The target is D,D-heptose 1,7-bisphosphate phosphatase from Bacteria, in the form of this chain: MSRSALFLDRDGVINADHGYVFRIADFEPLPGVFAALRLAAARGYALIVITNQSGIGRGYFSQADYDMLEAHMRRLFADEGIAFTGIYHCPHRPDAGCDCRKPRPGMFLRAACEHGIDLGRSVMVGDKPSDAEAARAAGVGTIALVTPDRGLREIVAALPVQD
The binder is an 86-residue miniprotein, and the first parent is this starting design: QIRIILISPEHMKLIADFYDKHGDQFSTPPILALMLESQEKKMSLKEFKKRLEEIYSSDSKLIEDIEKKGKKLLKKHVVLIKFPPQ

The two are predicted to dock like this:
Amino acid sequence: MSRSALFLDRDGVINADHGYVFRIADFEPLPGVFAALRLAAARGYALIVITNQSGIGRGYFSQADYDMLEAHMRRLFADEGIAFTGIYHCPHRPDAGCDCRKPRPGMFLRAACEHGIDLGRSVMVGDKPSDAEAARAAGVGTIALVTPDRGLREIVAALPVQD
Amino acid sequence: QIRIILISPEHMKLIADFYDKHGDQFSTPPILALMLESQEKKMSLKEFKKRLEEIYSSDSKLIEDIEKKGKKLLKKHVVLIKFPPQ
């Protein structure tokens, strides 16, 4: 059975965007994110993170640094009652020509294949036009962009309940 | 309240391409306001591109005006972007 997902950018949606966030000490969950993701899961959405992490390809931090932060993120959110169905990242420089860096849809398509996601019934929440275009190109049915005035909690509250 | 903005794939690709060129100059409220204006006025792709270039030409007054409209929209609504069939 295919399932709806809530696709989420990481930086600027889940955590504060301090630029190339790779240290555990710099990973700062945004206000209301835990309640928002609990609500999304309760409404039947698989929670899937889709993030560009070009700091790896640029040499600003290592794949190992990223892996440690991702593991920390999973533990932190698990302690808040939140399980991510998947976390996908693109490690490439913007000019690498890869298929995964947003605005290209590759990470969404991979997630849909691996987790049986109905993209048309799914929602993407991002903070940048590249998030929206990647989701559009993948066939995601609904896109919302966060701002300081309208965050993830309010967006999730407006979404329909999924089976 | 929920506000739905319908935008064509071509307009969305144009916004994403423009964002790629202009990077950190973008913020979300001006983009949403422009998308809504485009829908209401049925802007052609050519008109939309011209409007986008004018807003992000480093003229802070133009960005400030459209950002104010976008912030007003977001105070009243959760904005969802959808794409028309075909």
Everything below, structures and outcomes alike, is a computed prediction of binding; none of it has been measured in an assay.

The first mutant combines p.Leu74Thr, in the binder's last helix, with p.Phe83Pro, in the loop after its second strand. It ranks far worse than the parent, which stays unchanged. In the parent, Leu74 packs against Thr147 and Arg150 of the target, and its backbone hydrogen-bonds to Arg150; Phe83 lies against the target's Arg136 and Ile143. The mutant has no reliable modelled placement, so its new contacts can't be read. Both mutations remove hydrophobic bulk from the interface, which may contribute, but the pair doesn't show which one matters more.

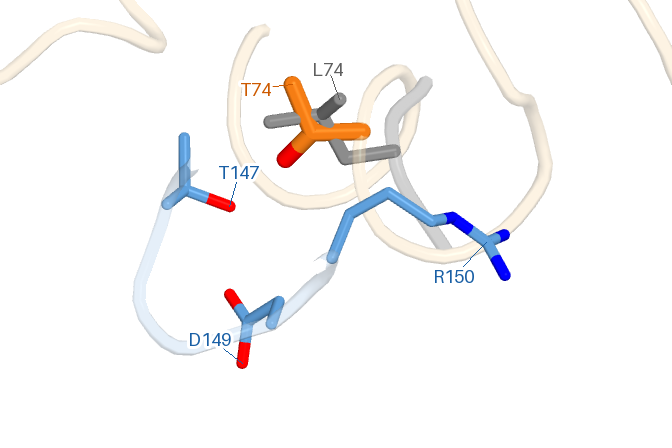
Close-up of p.Leu74Thr laid onto the parent's pose, with the old side chain in gray, the new one in orange and the target's Thr147, Asp149 and Arg150 in blue. Each close-up shows one of several predicted models, with close polar atoms joined by dashes; a bond that most other predictions lack is treated as absent in the text.

The next mutant carries p.Pro9Gly, in the first helix, and p.Pro29His, in the second. A large predicted loss follows, and neither mutation is kept. Pro9 packs on the target's Arg136, and glycine, with no side chain, hardly reaches it. His29 does the opposite: where Pro29 has no lasting contact, it packs on Thr147 and Pro148 of the target and hydrogen-bonds to Asp149. Meanwhile the binder's Tyr19 loses Lys128 and Ser130, and its Phe26 loses Pro129. The new polar contact evidently doesn't make up for the rest, though the contacts can't apportion the loss.

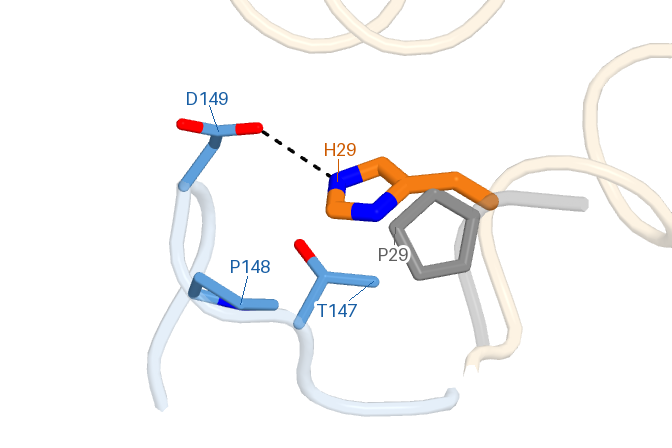
Close-up of p.Pro29His with the target's Thr147, Pro148 and Asp149.

p.Pro9Glu and p.Phe83Pro come together in the following mutant, which underperforms the parent in silico by a wide margin. The parent is retained. Pro9 and Phe83 both touch the target's Arg136, and Phe83 also covers Ile143. With no trustworthy pose for the mutant, it is unclear whether Glu9 ever meets that arginine, despite their opposite charges. Losing the aromatic ring at position 83 is a plausible part of the problem, but this pair can't isolate it.

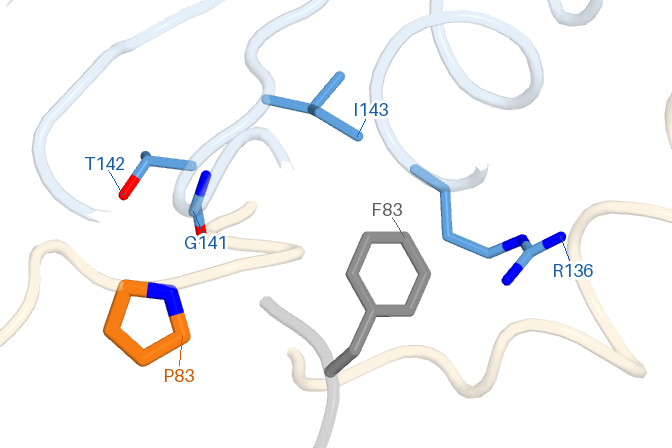
Close-up of p.Phe83Pro laid onto the parent's pose, with the target's Arg136, Gly141, Thr142 and Ile143.

Next come p.Tyr19Phe, in the first helix, and p.Leu80Val, in the second strand. Together they are predicted to diminish binding greatly, so the parent stands. Tyr19 packs on the target's Lys128, Pro129 and Ser130; Phe19 keeps the lysine and serine but exchanges Pro129 for Pro103. Leu80 packs on Thr142, whereas the smaller Val80 makes only weak contact there and with its neighbors. The whole binder also shifts: Ile2 leaves the target's Ala158, and Thr28 leaves Leu145 and Thr147 for Pro129. The shorter side chain at position 80 may loosen the fit, but the shift blurs the cause.

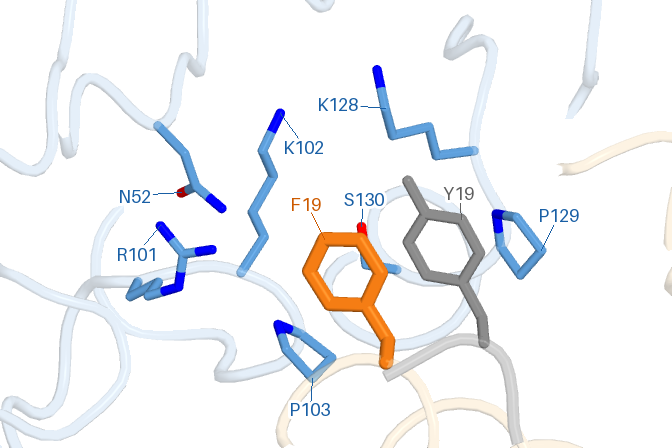
Close-up of p.Tyr19Phe with target residues including Pro103, Lys128, Pro129 and Ser130.

The mutant with p.Phe26Leu, in the loop before the second helix, and p.Leu74Thr ranks worse than the parent, a plain loss rather than a drastic one. Neither change is carried forward. Phe26 packs on the target's Pro129, and Leu26 has no lasting contact. Thr74 still touches Thr147 but loses Arg150, including the backbone hydrogen bond. Nearby, the binder's Thr28 lets go of Thr147 and its Val78 of Arg150. Reduced hydrophobic contact fits the result, with the share of each mutation unknown.

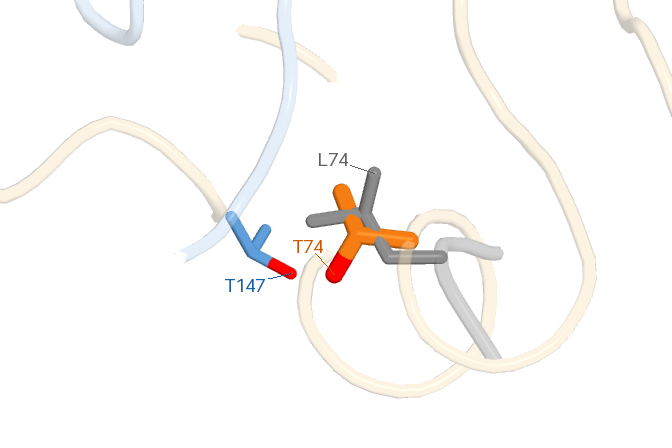
Close-up of p.Leu74Thr, with the old binder laid onto the new pose, and the target's Thr147.

p.Leu32Glu, in the second helix, is paired with p.Lys75Tyr, in the last. This mutant ranks far below the parent, which remains in place. Leu32 makes no steady contact with the target, and Lys75 contributes a hydrogen bond from its backbone to Arg150. No dependable pose emerges for the mutant. Swapping a greasy leucine for a charged glutamate could disturb the binder itself, but that is a guess; the parent's contacts alone don't explain so large a drop.

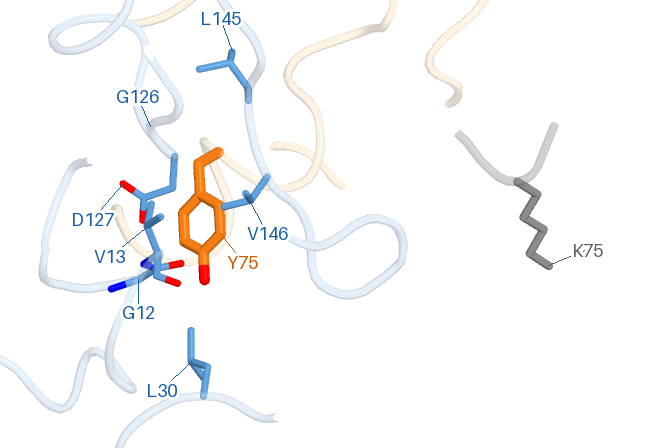
Close-up of p.Lys75Tyr laid onto the parent's pose, with target residues including Asp127, Leu145 and Val146.

Two histidines arrive in the next mutant, p.Met12His in the first helix and p.Val78His in the second strand. The predicted loss is again large, and the parent is kept. Met12 packs on Pro129, Ala132, Glu133 and Arg136 of the target, while Val78 sits against Arg150, Glu154, Ile155 and Ala158. Both are hydrophobic side chains with several neighbors, and histidine is more polar than either. That may be why the mutant has no convincing placement, though the two sites can't be separated.

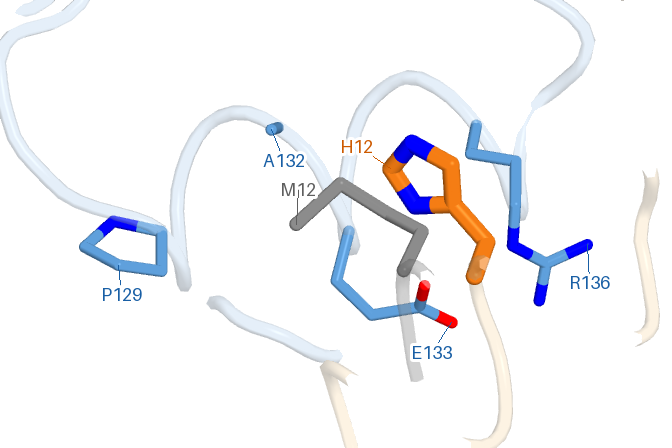
Close-up of p.Met12His with the target's Pro129, Ala132, Glu133 and Arg136.

p.Ile2Val, in the first strand, and p.Phe26Tyr make up another mutant, and it falls far behind the parent in silico. Nothing is adopted. Ile2 packs on the target's Ala158, which the shorter Val2 scarcely reaches. Tyr26 has no steady contact, where Phe26 packs on Pro129. Two contacts in the first helix go as well: Met12 with Pro129, and Lys13 with Glu133. The lost contacts agree with the direction of the result, but such modest substitutions don't obviously account for its size.

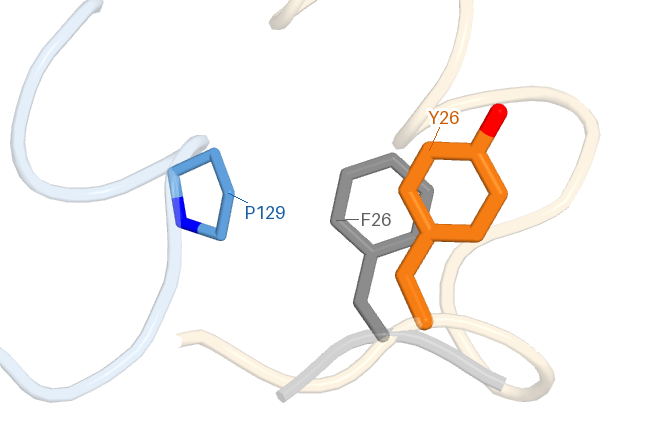
Close-up of p.Phe26Tyr with the target's Pro129.

The following mutant has p.Pro29Arg, in the second helix, and p.Ile66Leu, in the last. It ranks better than the parent, and both mutations are carried forward in a new parent. Arg29 forms a salt bridge with the target's Asp149, where Pro29 has no lasting contact. Leu74 now packs on Asp149 too. Residue 66 makes no steady contact either before or after. The pairing of opposite charges is the likeliest source of the predicted gain, although the contribution of p.Ile66Leu isn't tested alone.

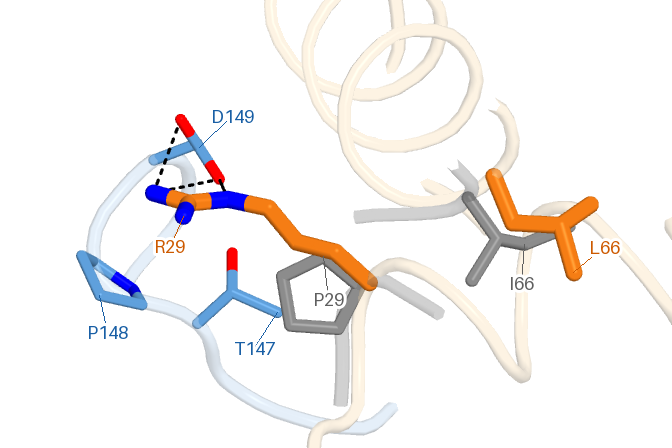
Close-up of p.Pro29Arg and p.Ile66Leu with the target's Thr147, Pro148 and Asp149.

Against this new parent, p.Arg29Pro restores the original proline, and p.Pro84Lys alters the loop near the binder's end. The mutant ranks worse, so Arg29 and Leu66 both stay. The salt bridge to the target's Asp149 disappears, and so does Leu74's contact with the same residue. Position 84 has no steady contact with either side chain. The result is consistent with a useful charge pair at position 29, but p.Pro84Lys could still contribute.

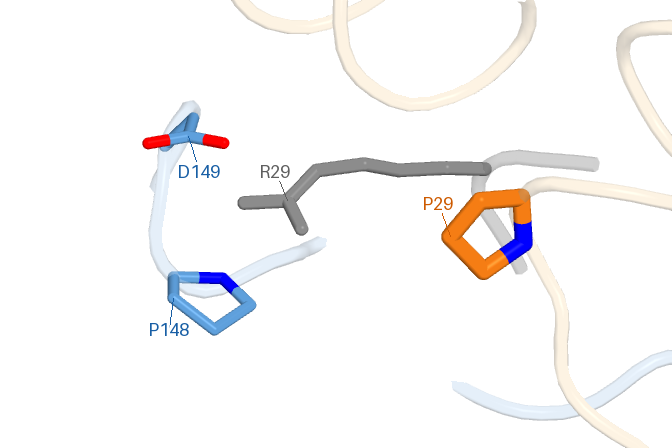
Close-up of p.Arg29Pro with the target's Pro148 and Asp149.

p.Ala16Tyr, in the first helix, now joins p.Phe26Leu. This mutant outperforms the parent in silico, and it becomes the parent with both mutations in place. Ala16 touches only the target's Glu133; Tyr16 packs on Pro103, Pro129, Ser130 and Glu133. Leu26 gives up the contact with Pro129 that Phe26 has. Thr28 gains Asp127 and a side-chain hydrogen bond to the backbone of Val146, and Arg29 reaches Thr147. Against that, Met12 loses Pro129 and Glu133, and Tyr19 loses Lys128. The broad new aromatic contact probably helps, but the mutations aren't separated.

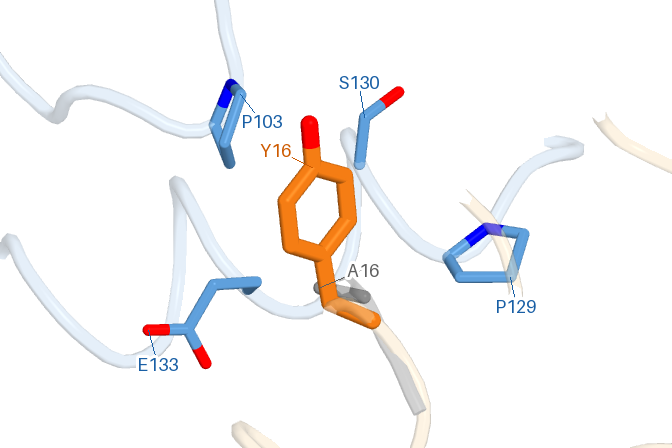
Close-up of p.Ala16Tyr with the target's Pro103, Pro129, Ser130 and Glu133.

p.Leu74Thr and p.Phe83Pro return as a pair, this time in the improved parent. The mutant ranks far worse, and the parent holds. Leu74 here packs on Thr147, Asp149 and Arg150 of the target and keeps its backbone hydrogen bond to Arg150; Phe83 still packs on Arg136 and Ile143. Once more the mutant has no reliable placement. The same pair fails in both backgrounds, in keeping with a need for hydrophobic bulk, but it still doesn't tell the two positions apart.

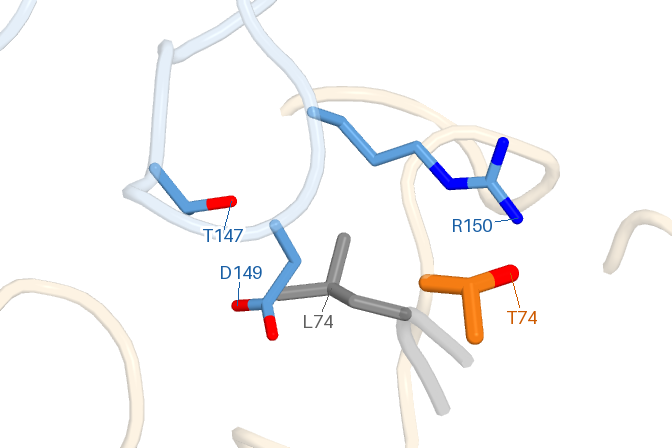
Close-up of p.Leu74Thr laid onto the parent's pose, with the target's Thr147, Asp149 and Arg150.

The next mutant brings p.Tyr16Trp and p.Phe83Met. It is predicted to diminish binding severely, and neither mutation is accepted. Tyr16 has its four target neighbors, Pro103, Pro129, Ser130 and Glu133, and Phe83 has Arg136 and Ile143. Both replacements are sizeable and largely hydrophobic, yet no pose can be trusted. Tryptophan may be too large for the space that tyrosine fills, but the contacts don't establish this, nor do they show what methionine does.

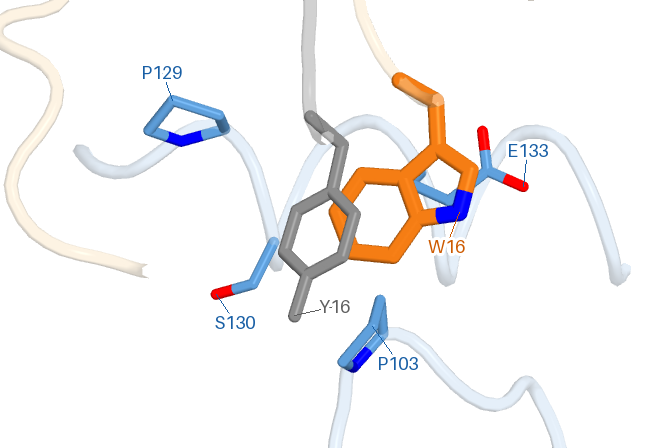
Close-up of p.Tyr16Trp with the target's Pro103, Pro129, Ser130 and Glu133.

p.Lys13Glu and p.Tyr16Asn both fall in the first helix. Their mutant ranks far worse than the parent, which goes forward unaltered. Lys13 packs on the target's Glu133, but Glu13 scarcely meets it. Asn16 keeps Pro103 and Glu133 while losing Pro129 and Ser130. Met12 picks up Glu133, and Arg29 drops Pro148. Placing a negative charge near the target's glutamate is a likely handicap, and the smaller side chain at position 16 may add to it.

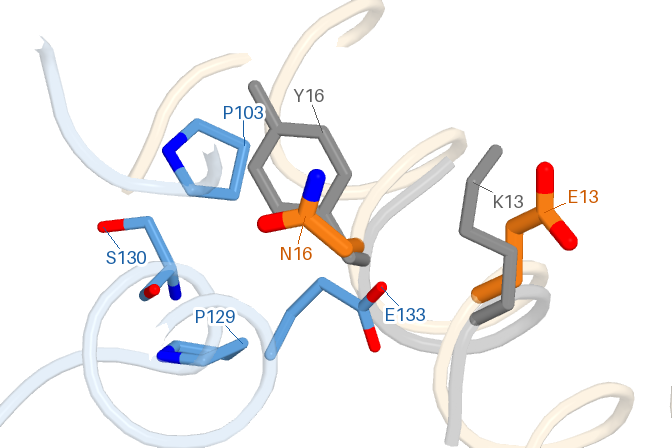
Close-up of p.Lys13Glu and p.Tyr16Asn with the target's Pro103, Pro129, Ser130 and Glu133.

Two tyrosines feature in the mutant with p.Leu74Tyr, in the last helix, and p.His77Tyr, in the second strand. It underperforms the parent by a large margin and isn't adopted. Tyr74 keeps all of Leu74's contacts, then adds packing on the target's Leu145 and a side-chain hydrogen bond to that residue's backbone. Tyr77 preserves the backbone hydrogen bond to Arg150. Thr28 trades its packing on Asp127 for Thr147 and hydrogen-bonds to the backbone of Asp127. On contacts alone this mutant looks at least as good, so they don't explain the predicted loss.

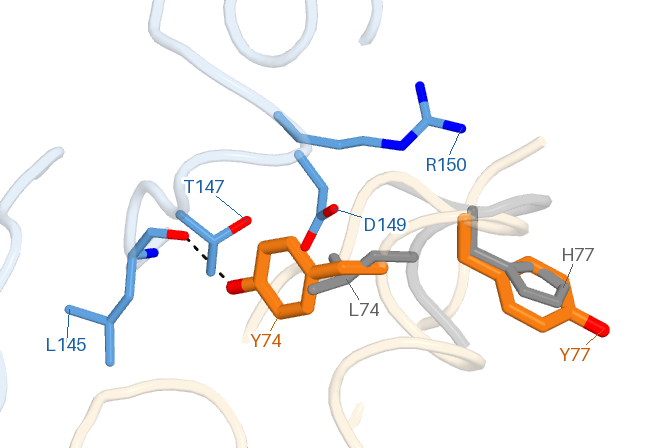
Close-up of p.Leu74Tyr and p.His77Tyr with the target's Leu145, Thr147, Asp149 and Arg150.

The last parent is therefore the best design overall, and it ranks far better than the starting one. It carries p.Ala16Tyr, p.Phe26Leu, p.Pro29Arg and p.Ile66Leu: QIRIILISPEHMKLIYDFYDKHGDQLSTRPILALMLESQEKKMSLKEFKKRLEEIYSSDSKLIEDLEKKGKKLLKKHVVLIKFPPQ

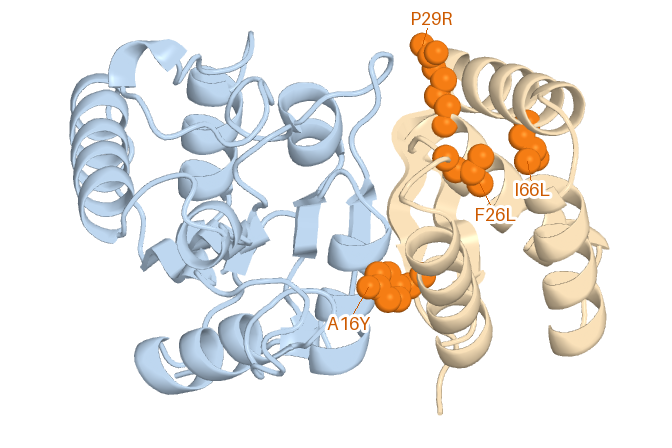
The whole final complex, with the target in pale blue, the binder in pale orange and the side chains that differ from the starting design as orange spheres.

For this target, the predictions favor a binder whose first helix lies along Pro129, Glu133 and Arg136. Position 16 does best with tyrosine: alanine, tryptophan and asparagine all appear in lower-ranked designs, though each comparison includes a second mutation. Lysine suits position 13, beside Glu133, and an acidic residue there is best avoided. Pro9, Met12 and Tyr19 are worth keeping, since the mutants that alter them all rank far worse.

In the second helix, a positive charge at position 29 suits Asp149; arginine appears on the better side of both comparisons with proline. Position 26 is less clear, because leucine appears in both a losing and a winning pair. Leucine is the safest choice at position 74, since threonine and even the contact-rich tyrosine come with losses. Along the second strand, hydrophobic side chains at 78 and 80 fit the target's surface, while Ile81 pairs with Ile143 through the backbone and is never varied. Phe83 is also best left alone, as proline and methionine both accompany large losses. All of these mutations are tested in pairs, so each preference remains a prediction to check one mutation at a time.